# Nanobody substitutions against a Crossiella phosphopantetheine-binding protein

The target was a phosphopantetheine-binding protein from an unclassified Crossiella, possibly a single domain of it: MEMVWDARFEALLRDALDGLPEDAPLTGQAELAALGLSSIRAMALLVALEREFDVEFDVEELDADMFTSPDSLWHALSGLMSTASH

The starting binder was a 124-residue nanobody: QVQLQESGGGLEQAGDSLRLSCAASGLTLSRHPMGWFRQAPGKEREFVAYISNRDGSTYYTNSVKGRFTISRDNAKNTVYLQMNSLKPEDTAVYYCARLLILLTPENEENYIYWGQGTQVTVSS

Predicted starting complex, target first:
Amino acid sequence: MEMVWDARFEALLRDALDGLPEDAPLTGQAELAALGLSSIRAMALLVALEREFDVEFDVEELDADMFTSPDSLWHALSGLMSTASH
Amino acid sequence: QVQLQESGGGLEQAGDSLRLSCAASGLTLSRHPMGWFRQAPGKEREFVAYISNRDGSTYYTNSVKGRFTISRDNAKNTVYLQMNSLKPEDTAVYYCARLLILLTPENEENYIYWGQGTQVTVSS
């Protein structure tokens, strides 16, 4: 799996996880819930991403599986960044 | 703001039926998977029932299978829990919540927007 996400995204995502050693690789298909992502941590992560990337997540537009993996979360964030640039 | 509000709780006798409601403001319930949990005095909150937003499929903890039914009325933006053949063991505060992390619907840590709860008491 190609991992093309921004380094700021990875740093914020790692801060929200509990089961990943600091120097272990974070793969695009990693199961975030197994790495300690809870709903509380996920919401805190969204706030951090909104601030860092100057975007706004809409709670109604969150896909049910958006928090499955780094790839799924990055895909959602990238879509918001593309829309905001217009 | 998103708010979930449970209602319909009360005092029942064993064998009675009761229907709980979970109404939402700020959130369209049909777009999201939803669950019911319950918490008896001095115990941890436990999973009761789940309903999928995709196909309406449902899932229940073993102790309520065949007695409880989760359903959704999209026109009223409301999720229901129909509780039949009530037992004293069903005594608890019942909560509804939205599943945010689509993995294990039994794990309360995957849910968000918890309601205030509604008390169900079943006497023998």

The target site comprised Ala33, Ser39, Ala42, Met43, Val59, Glu60, Ala64, Phe67 and Thr68 in helices, and Gly36, Leu37, Ser38, Leu62 and Asp63 in loops. Numbering is sequential along each chain and follows no antibody scheme.

All structures and effects here came from prediction, and none was measured. Each variant was built on and compared with the best design so far, called the baseline. The starting nanobody could not be placed reliably on the target.

## L102F/E109Q

With L102F/E109Q in CDR3, the nanobody was less likely to bind, by the model. The substitutions added an aromatic ring and removed a negative charge, but neither design had a dependable pose, so contacts could not explain the difference.

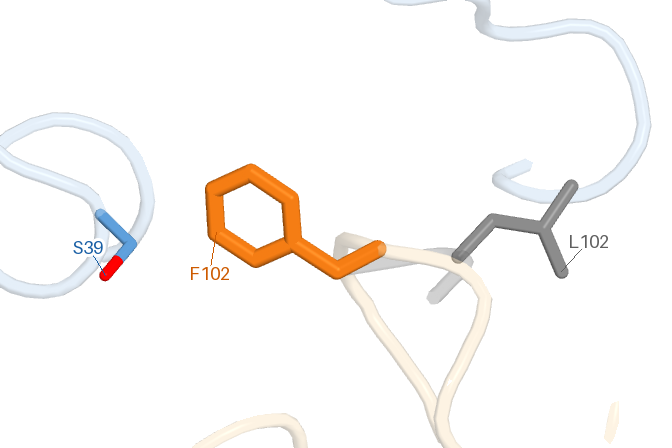
L102F near target Ser39, with the old binder laid onto the new pose; in close-ups the old side chain is gray, the new one orange and the target blue. In every panel, a dashed line is a polar contact in that particular model; the text counts only contacts that most of the models share.

## N110Y

Predicted affinity increased sharply with N110Y in CDR3. The nanobody now took a defined position, with Tyr110 resting against target Ala33. An aromatic ring can cover an exposed methyl group better than a small polar amide can, which may have helped settle the loop. This became the baseline.

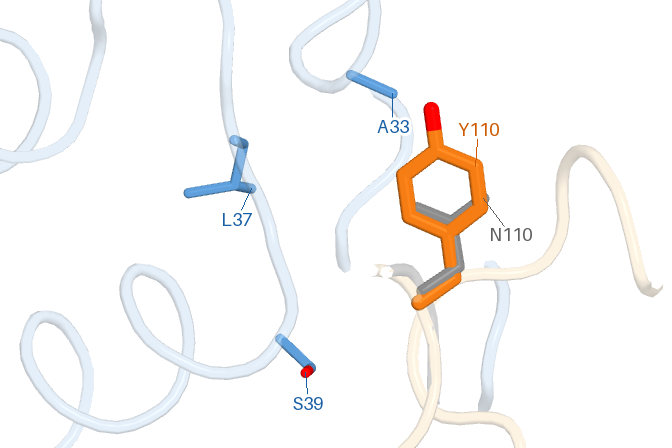
N110Y with target Ala33, Leu37 and Ser39.

## I101Y

The calculation disfavored I101Y in CDR3. Ile101 had packed against target Leu37, Ser38 and Phe67. Tyrosine kept only the Phe67 packing and hydrogen-bonded to the Leu37 backbone. Binder Val2 reached target Val59, but binder Leu100 lost target Met43, and binder Leu102 lost its backbone bond to target Ala64. The larger ring probably displaced its neighbors.

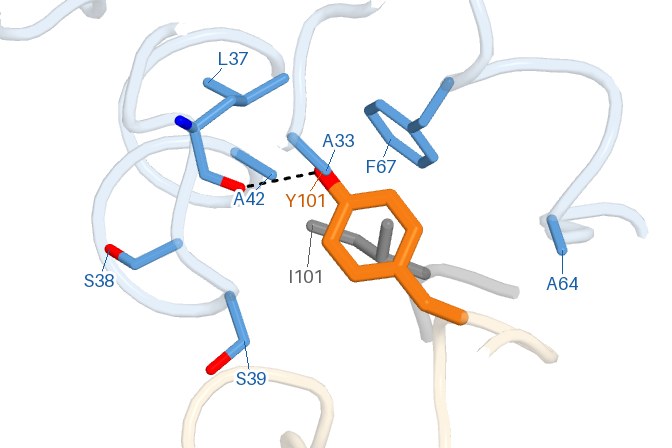
I101Y among target residues including Leu37, Ser38 and Phe67.

## Y111W

Y111W in CDR3 made the modelled interface deteriorate badly. Tyr111 had hydrogen-bonded to target Ser39 through its backbone, and with tryptophan no reliable pose remained. Tryptophan has the same backbone groups, so its bulk may have disturbed the loop shape that presented them.

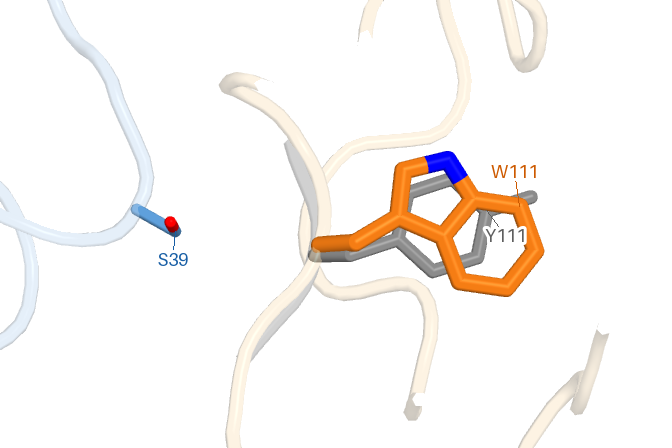
Y111W beside target Ser39, with the variant laid onto the earlier pose.

## L99F/L102S/Y110N

Predicted affinity decreased with L99F/L102S/Y110N, all in CDR3. Leu99 had only grazed target Ala64, while Leu102 had both packed on it and shared a backbone hydrogen bond with it. Neither replacement held a steady contact. Asn110 gave up the packing on target Ala33.

Backbone bonds to target Ser39 shifted from binder Glu109 and Tyr111 to Ile101 and Asn110, and Glu109 met target Ile40. The loop seemed to have rearranged, and no single substitution could be blamed.

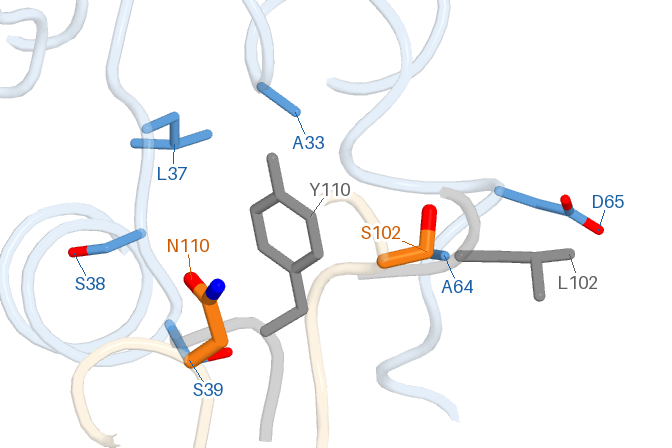
Y110N and L102S with target residues including Ala33, Ser39 and Ala64.

## H32N/L103K/Y110N

H32N/L103K/Y110N was strongly disfavored by the calculation, and the complex became uncertain. In the baseline, CDR1 His32 had packed against and hydrogen-bonded to target Glu60, CDR3 Leu103 had lain on target Glu31 and Ala33, and Tyr110 had also covered Ala33. Changing both sides of the interface together may have removed too much support.

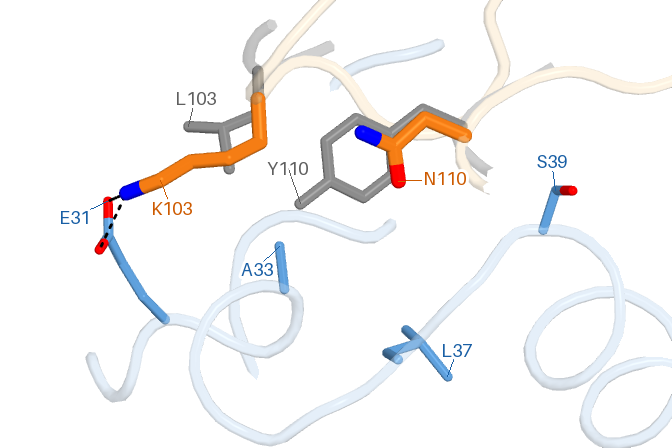
L103K and Y110N with target Glu31, Ala33, Leu37 and Ser39.

## E109R

E109R in CDR3 left predicted affinity about the same. Arginine kept glutamate's backbone hydrogen bonds to target Ser39, and added packing on target Ser38 and a bond to the target Gly36 backbone. The extra contacts brought no clear gain, so the Tyr110 design stayed the baseline.

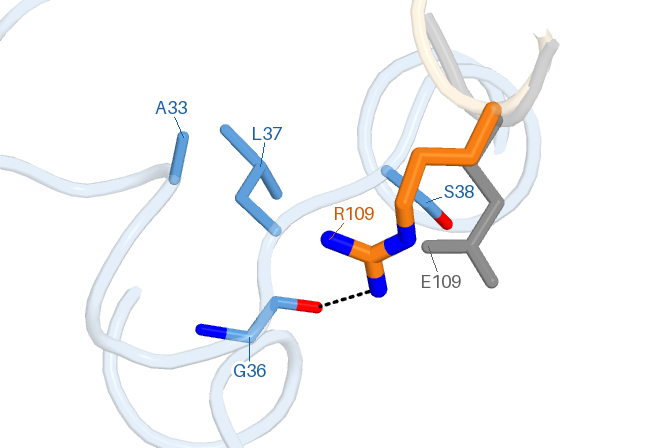
E109R with target Ala33, Gly36, Leu37 and Ser38.

## R98K/E109R

The modelled interface improved with R98K/E109R. At the base of CDR3, Arg98 had hydrogen-bonded to the backbones of target Val59 and Leu62, whereas Lys98 bonded only to Leu62. Binder Val2 now packed on Val59. Arg109 kept the bonds to target Ser39 and added packing on Ser38.

Since E109R alone had been neutral, lysine made the difference, at least alongside Arg109. Its smaller charged tip may have let the framework approach more closely. Both substitutions were carried forward.

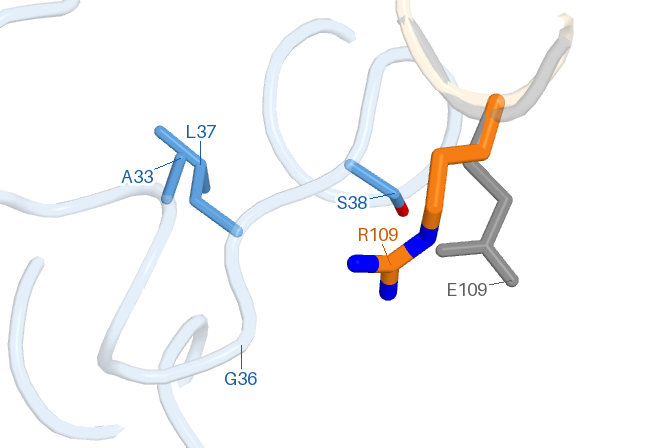
E109R with target Ala33, Gly36, Leu37 and Ser38.

## L102P

L102P made the nanobody far less likely to bind, by the model. Proline still packed on target Ala64 but lost leucine's backbone hydrogen bond to it. Proline has no amide hydrogen to donate and restricts backbone angles, and in this loop nothing appeared to compensate.

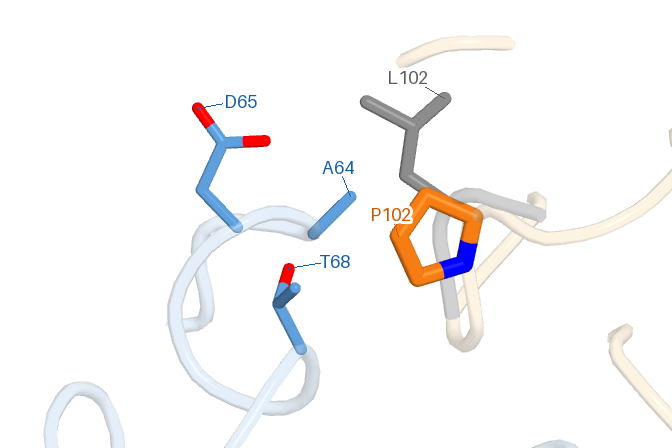
L102P with target Ala64, Asp65 and Thr68.

## L102F/Y111V/I112T

Predicted affinity fell steeply with L102F/Y111V/I112T, and no trustworthy pose remained. In the baseline, Leu102 had engaged target Ala64, the Tyr111 backbone had bonded to target Ser39, and Ile112 had packed on target Met43. Threonine is a smaller, more polar partner for methionine, but the three effects could not be separated.

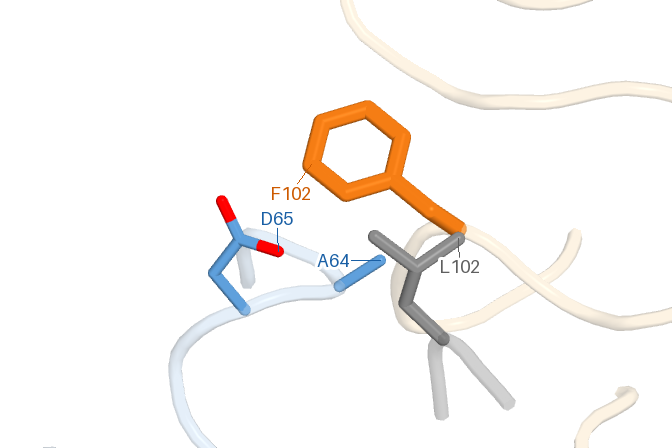
L102F near target Ala64 and Asp65, with the variant laid onto the earlier pose.

## L100K/R109T

The calculation heavily disfavored L100K/R109T, which had no dependable placement. CDR3 Leu100 had nestled among target Ser39, Met43, Leu62 and Phe67, while Arg109 had contacted target Ser38 and Ser39. Burying a lysine charge in that mostly nonpolar patch would be costly, though the threonine may also have contributed.

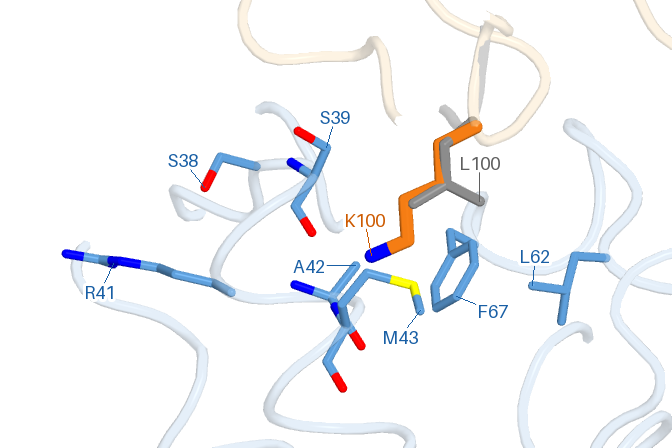
L100K among target residues including Ser39, Met43, Leu62 and Phe67, with the variant laid onto the earlier pose.

## S52R/L102P/L103G

Predicted affinity increased with S52R/L102P/L103G. Pro102 again gave up the backbone bond to target Ala64, but this time it packed on target Phe67 and Thr68 as well as Ala64. Gly103 only brushed target Ala33, where leucine had packed, and binder Ile101 picked up that contact. CDR2 position 52 made no steady contact as serine or arginine.

Proline alone had been strongly disfavored, so its context mattered. A flexible glycine next door plausibly let the rigid ring settle, although an indirect effect of Arg52 could not be excluded. All three entered the baseline.

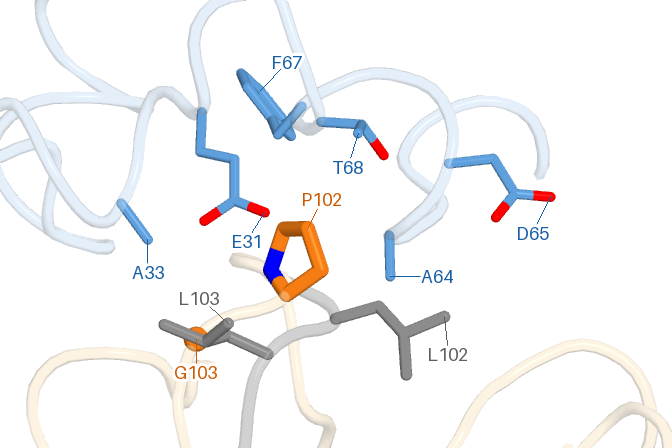
L102P and L103G with target residues including Ala33, Ala64, Phe67 and Thr68.

## P102T/R109E

With P102T/R109E, the modelled interface deteriorated markedly. Thr102 hydrogen-bonded to the target Ala64 backbone but lost proline's packing on Ala64, Phe67 and Thr68. Glu109 kept the bonds to target Ser39 and lost arginine's contacts with Gly36 and Ser38. Glutamate and arginine had been about equal earlier, which suggested, without proving, that losing proline mattered more.

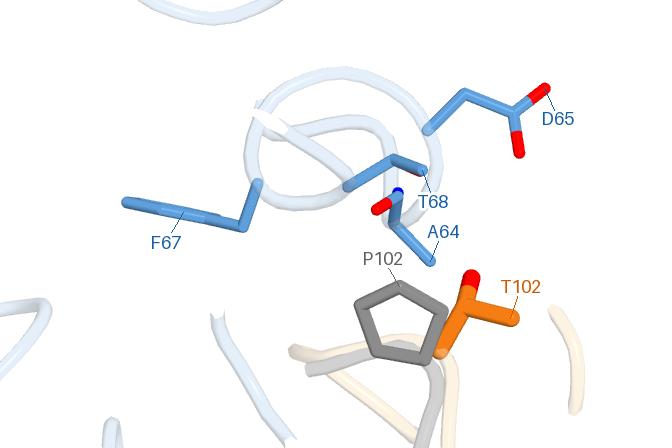
P102T with target Ala64, Asp65, Phe67 and Thr68.

## L99F

L99F alone caused a large decrease in predicted affinity. Leu99 had no steady target contact in this baseline, and phenylalanine only grazed target Ala64. Meanwhile, binder Leu100 lost its packing on target Met43. The ring probably disturbed CDR3 from within, showing how a residue off the interface can matter.

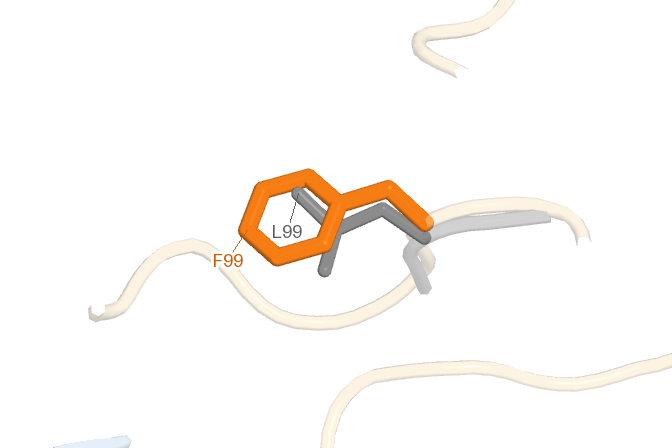
L99F, with no target residue close enough to be drawn.

## P102V

The P102V variant was much less likely to bind, by the model. Valine retained the packing on target Ala64 but lost Phe67 and Thr68. Since valine is nonpolar and similar in size, proline's advantage here probably lay in its ring shape and constrained backbone.

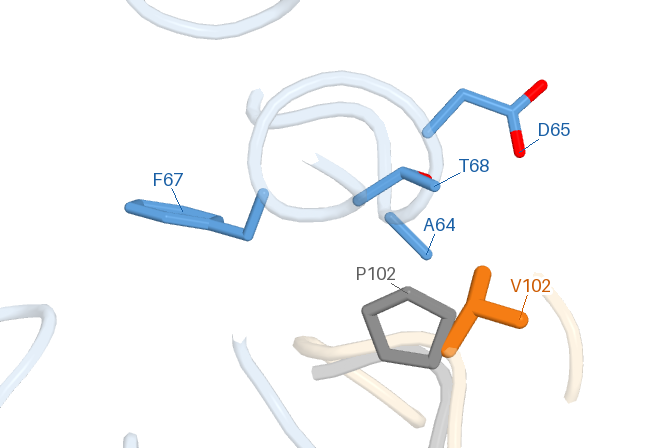
P102V with target Ala64, Asp65, Phe67 and Thr68.

## R31K/L100N/P102L

R31K/L100N/P102L was strongly disfavored by the calculation and yielded no reliable complex. CDR1 Arg31 had formed salt bridges with target Glu60 and Glu61, and had packed on Glu60 and bonded to its backbone. Leu100 and Pro102 had both packed on target Phe67 and nearby residues. Lysine preserved the charge, so a polar Asn100 and the missing proline seemed likelier causes, though neither was isolated.

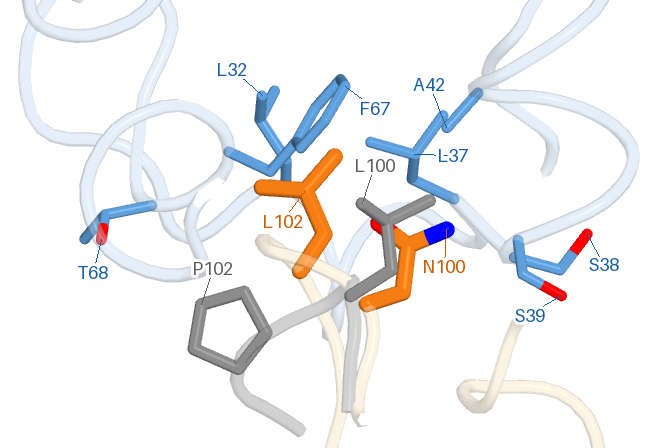
P102L and L100N among target residues including Ser39, Phe67 and Thr68, with the variant laid onto the earlier pose.

## Y110W

Predicted affinity dropped sharply with Y110W. Tyr110 had rested on target Ala33, but with tryptophan the nanobody could no longer be placed with confidence. Aromatic character was apparently not enough: the indole may have been too large, or tyrosine's hydroxyl may have mattered.

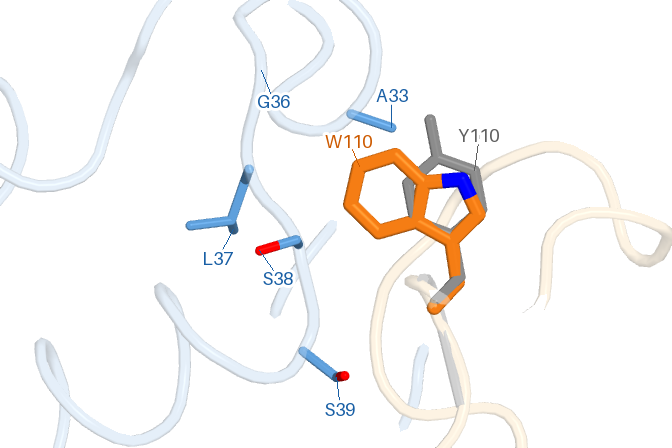
Y110W near target Ala33 and Gly36 to Ser39, with the variant laid onto the earlier pose.

## P33D

The calculation favored P33D in CDR1, and it was kept. Proline and aspartate both made only marginal contact with target Ala64, so the contacts did not explain the gain. Freeing the CDR1 backbone from proline's constraint was one possibility.

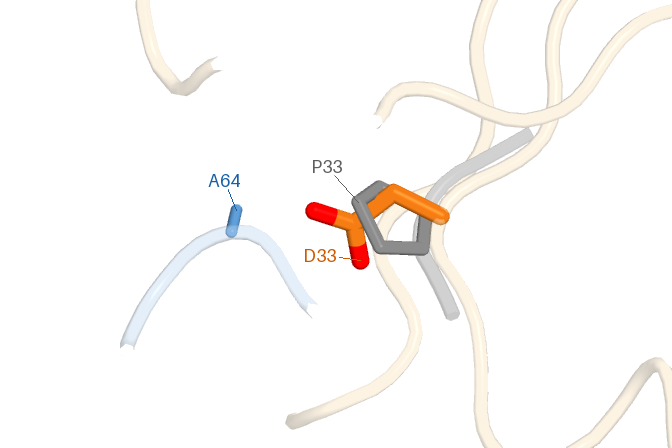
P33D with target Ala64.

## The resulting design

The best design carried P33D/S52R/R98K/L102P/L103G/E109R/N110Y. It had a confidently modelled interface and was far more likely than the start to bind, by the model.

Its sequence was: QVQLQESGGGLEQAGDSLRLSCAASGLTLSRHDMGWFRQAPGKEREFVAYIRNRDGSTYYTNSVKGRFTISRDNAKNTVYLQMNSLKPEDTAVYYCAKLLIPGTPENERYYIYWGQGTQVTVSS

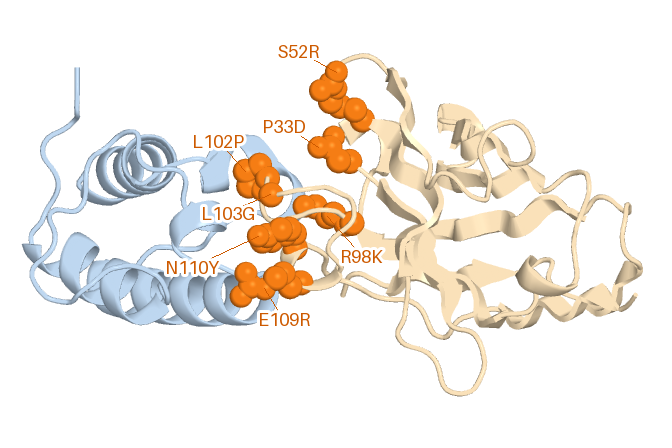
The whole complex, with the target pale blue, the binder pale orange and side chains that differ from the start as orange spheres.

## What this target wants from a binder

The predictions favored a compact, nonpolar CDR3 core around target Phe67. Binder Leu100 filled the patch formed by target Ser39, Met43, Leu62 and Phe67, and Ile101 covered Ala33, Leu37, Ser38 and Phe67. Binder Pro102 packed on target Ala64, Phe67 and Thr68, but was favored only when introduced with Gly103 and Arg52.

Further along the loop, the model preferred tyrosine at 110 against target Ala33. The backbones of binder Arg109 and Tyr111 held target Ser39, and Ile112 supplied nonpolar contact with target Met43. At 98, lysine bonding to the target Leu62 backbone was favored over arginine. Binder Val2 packed on target Val59, while polar Thr28 and His32 hydrogen-bonded to target Glu60. Aspartate was preferred to proline at binder position 33, for no clear reason.

The calculations argued against larger aromatics at binder positions 99, 101, 110 and 111, and against replacing Pro102 once Gly103 and Arg52 were present. Charged or polar residues at 100 also looked unfavorable, though they were tried only in combinations. Overall, the predictions favored close-fitting side chains that preserved the shape of CDR3, and a new hydrogen bond did not make up for lost packing.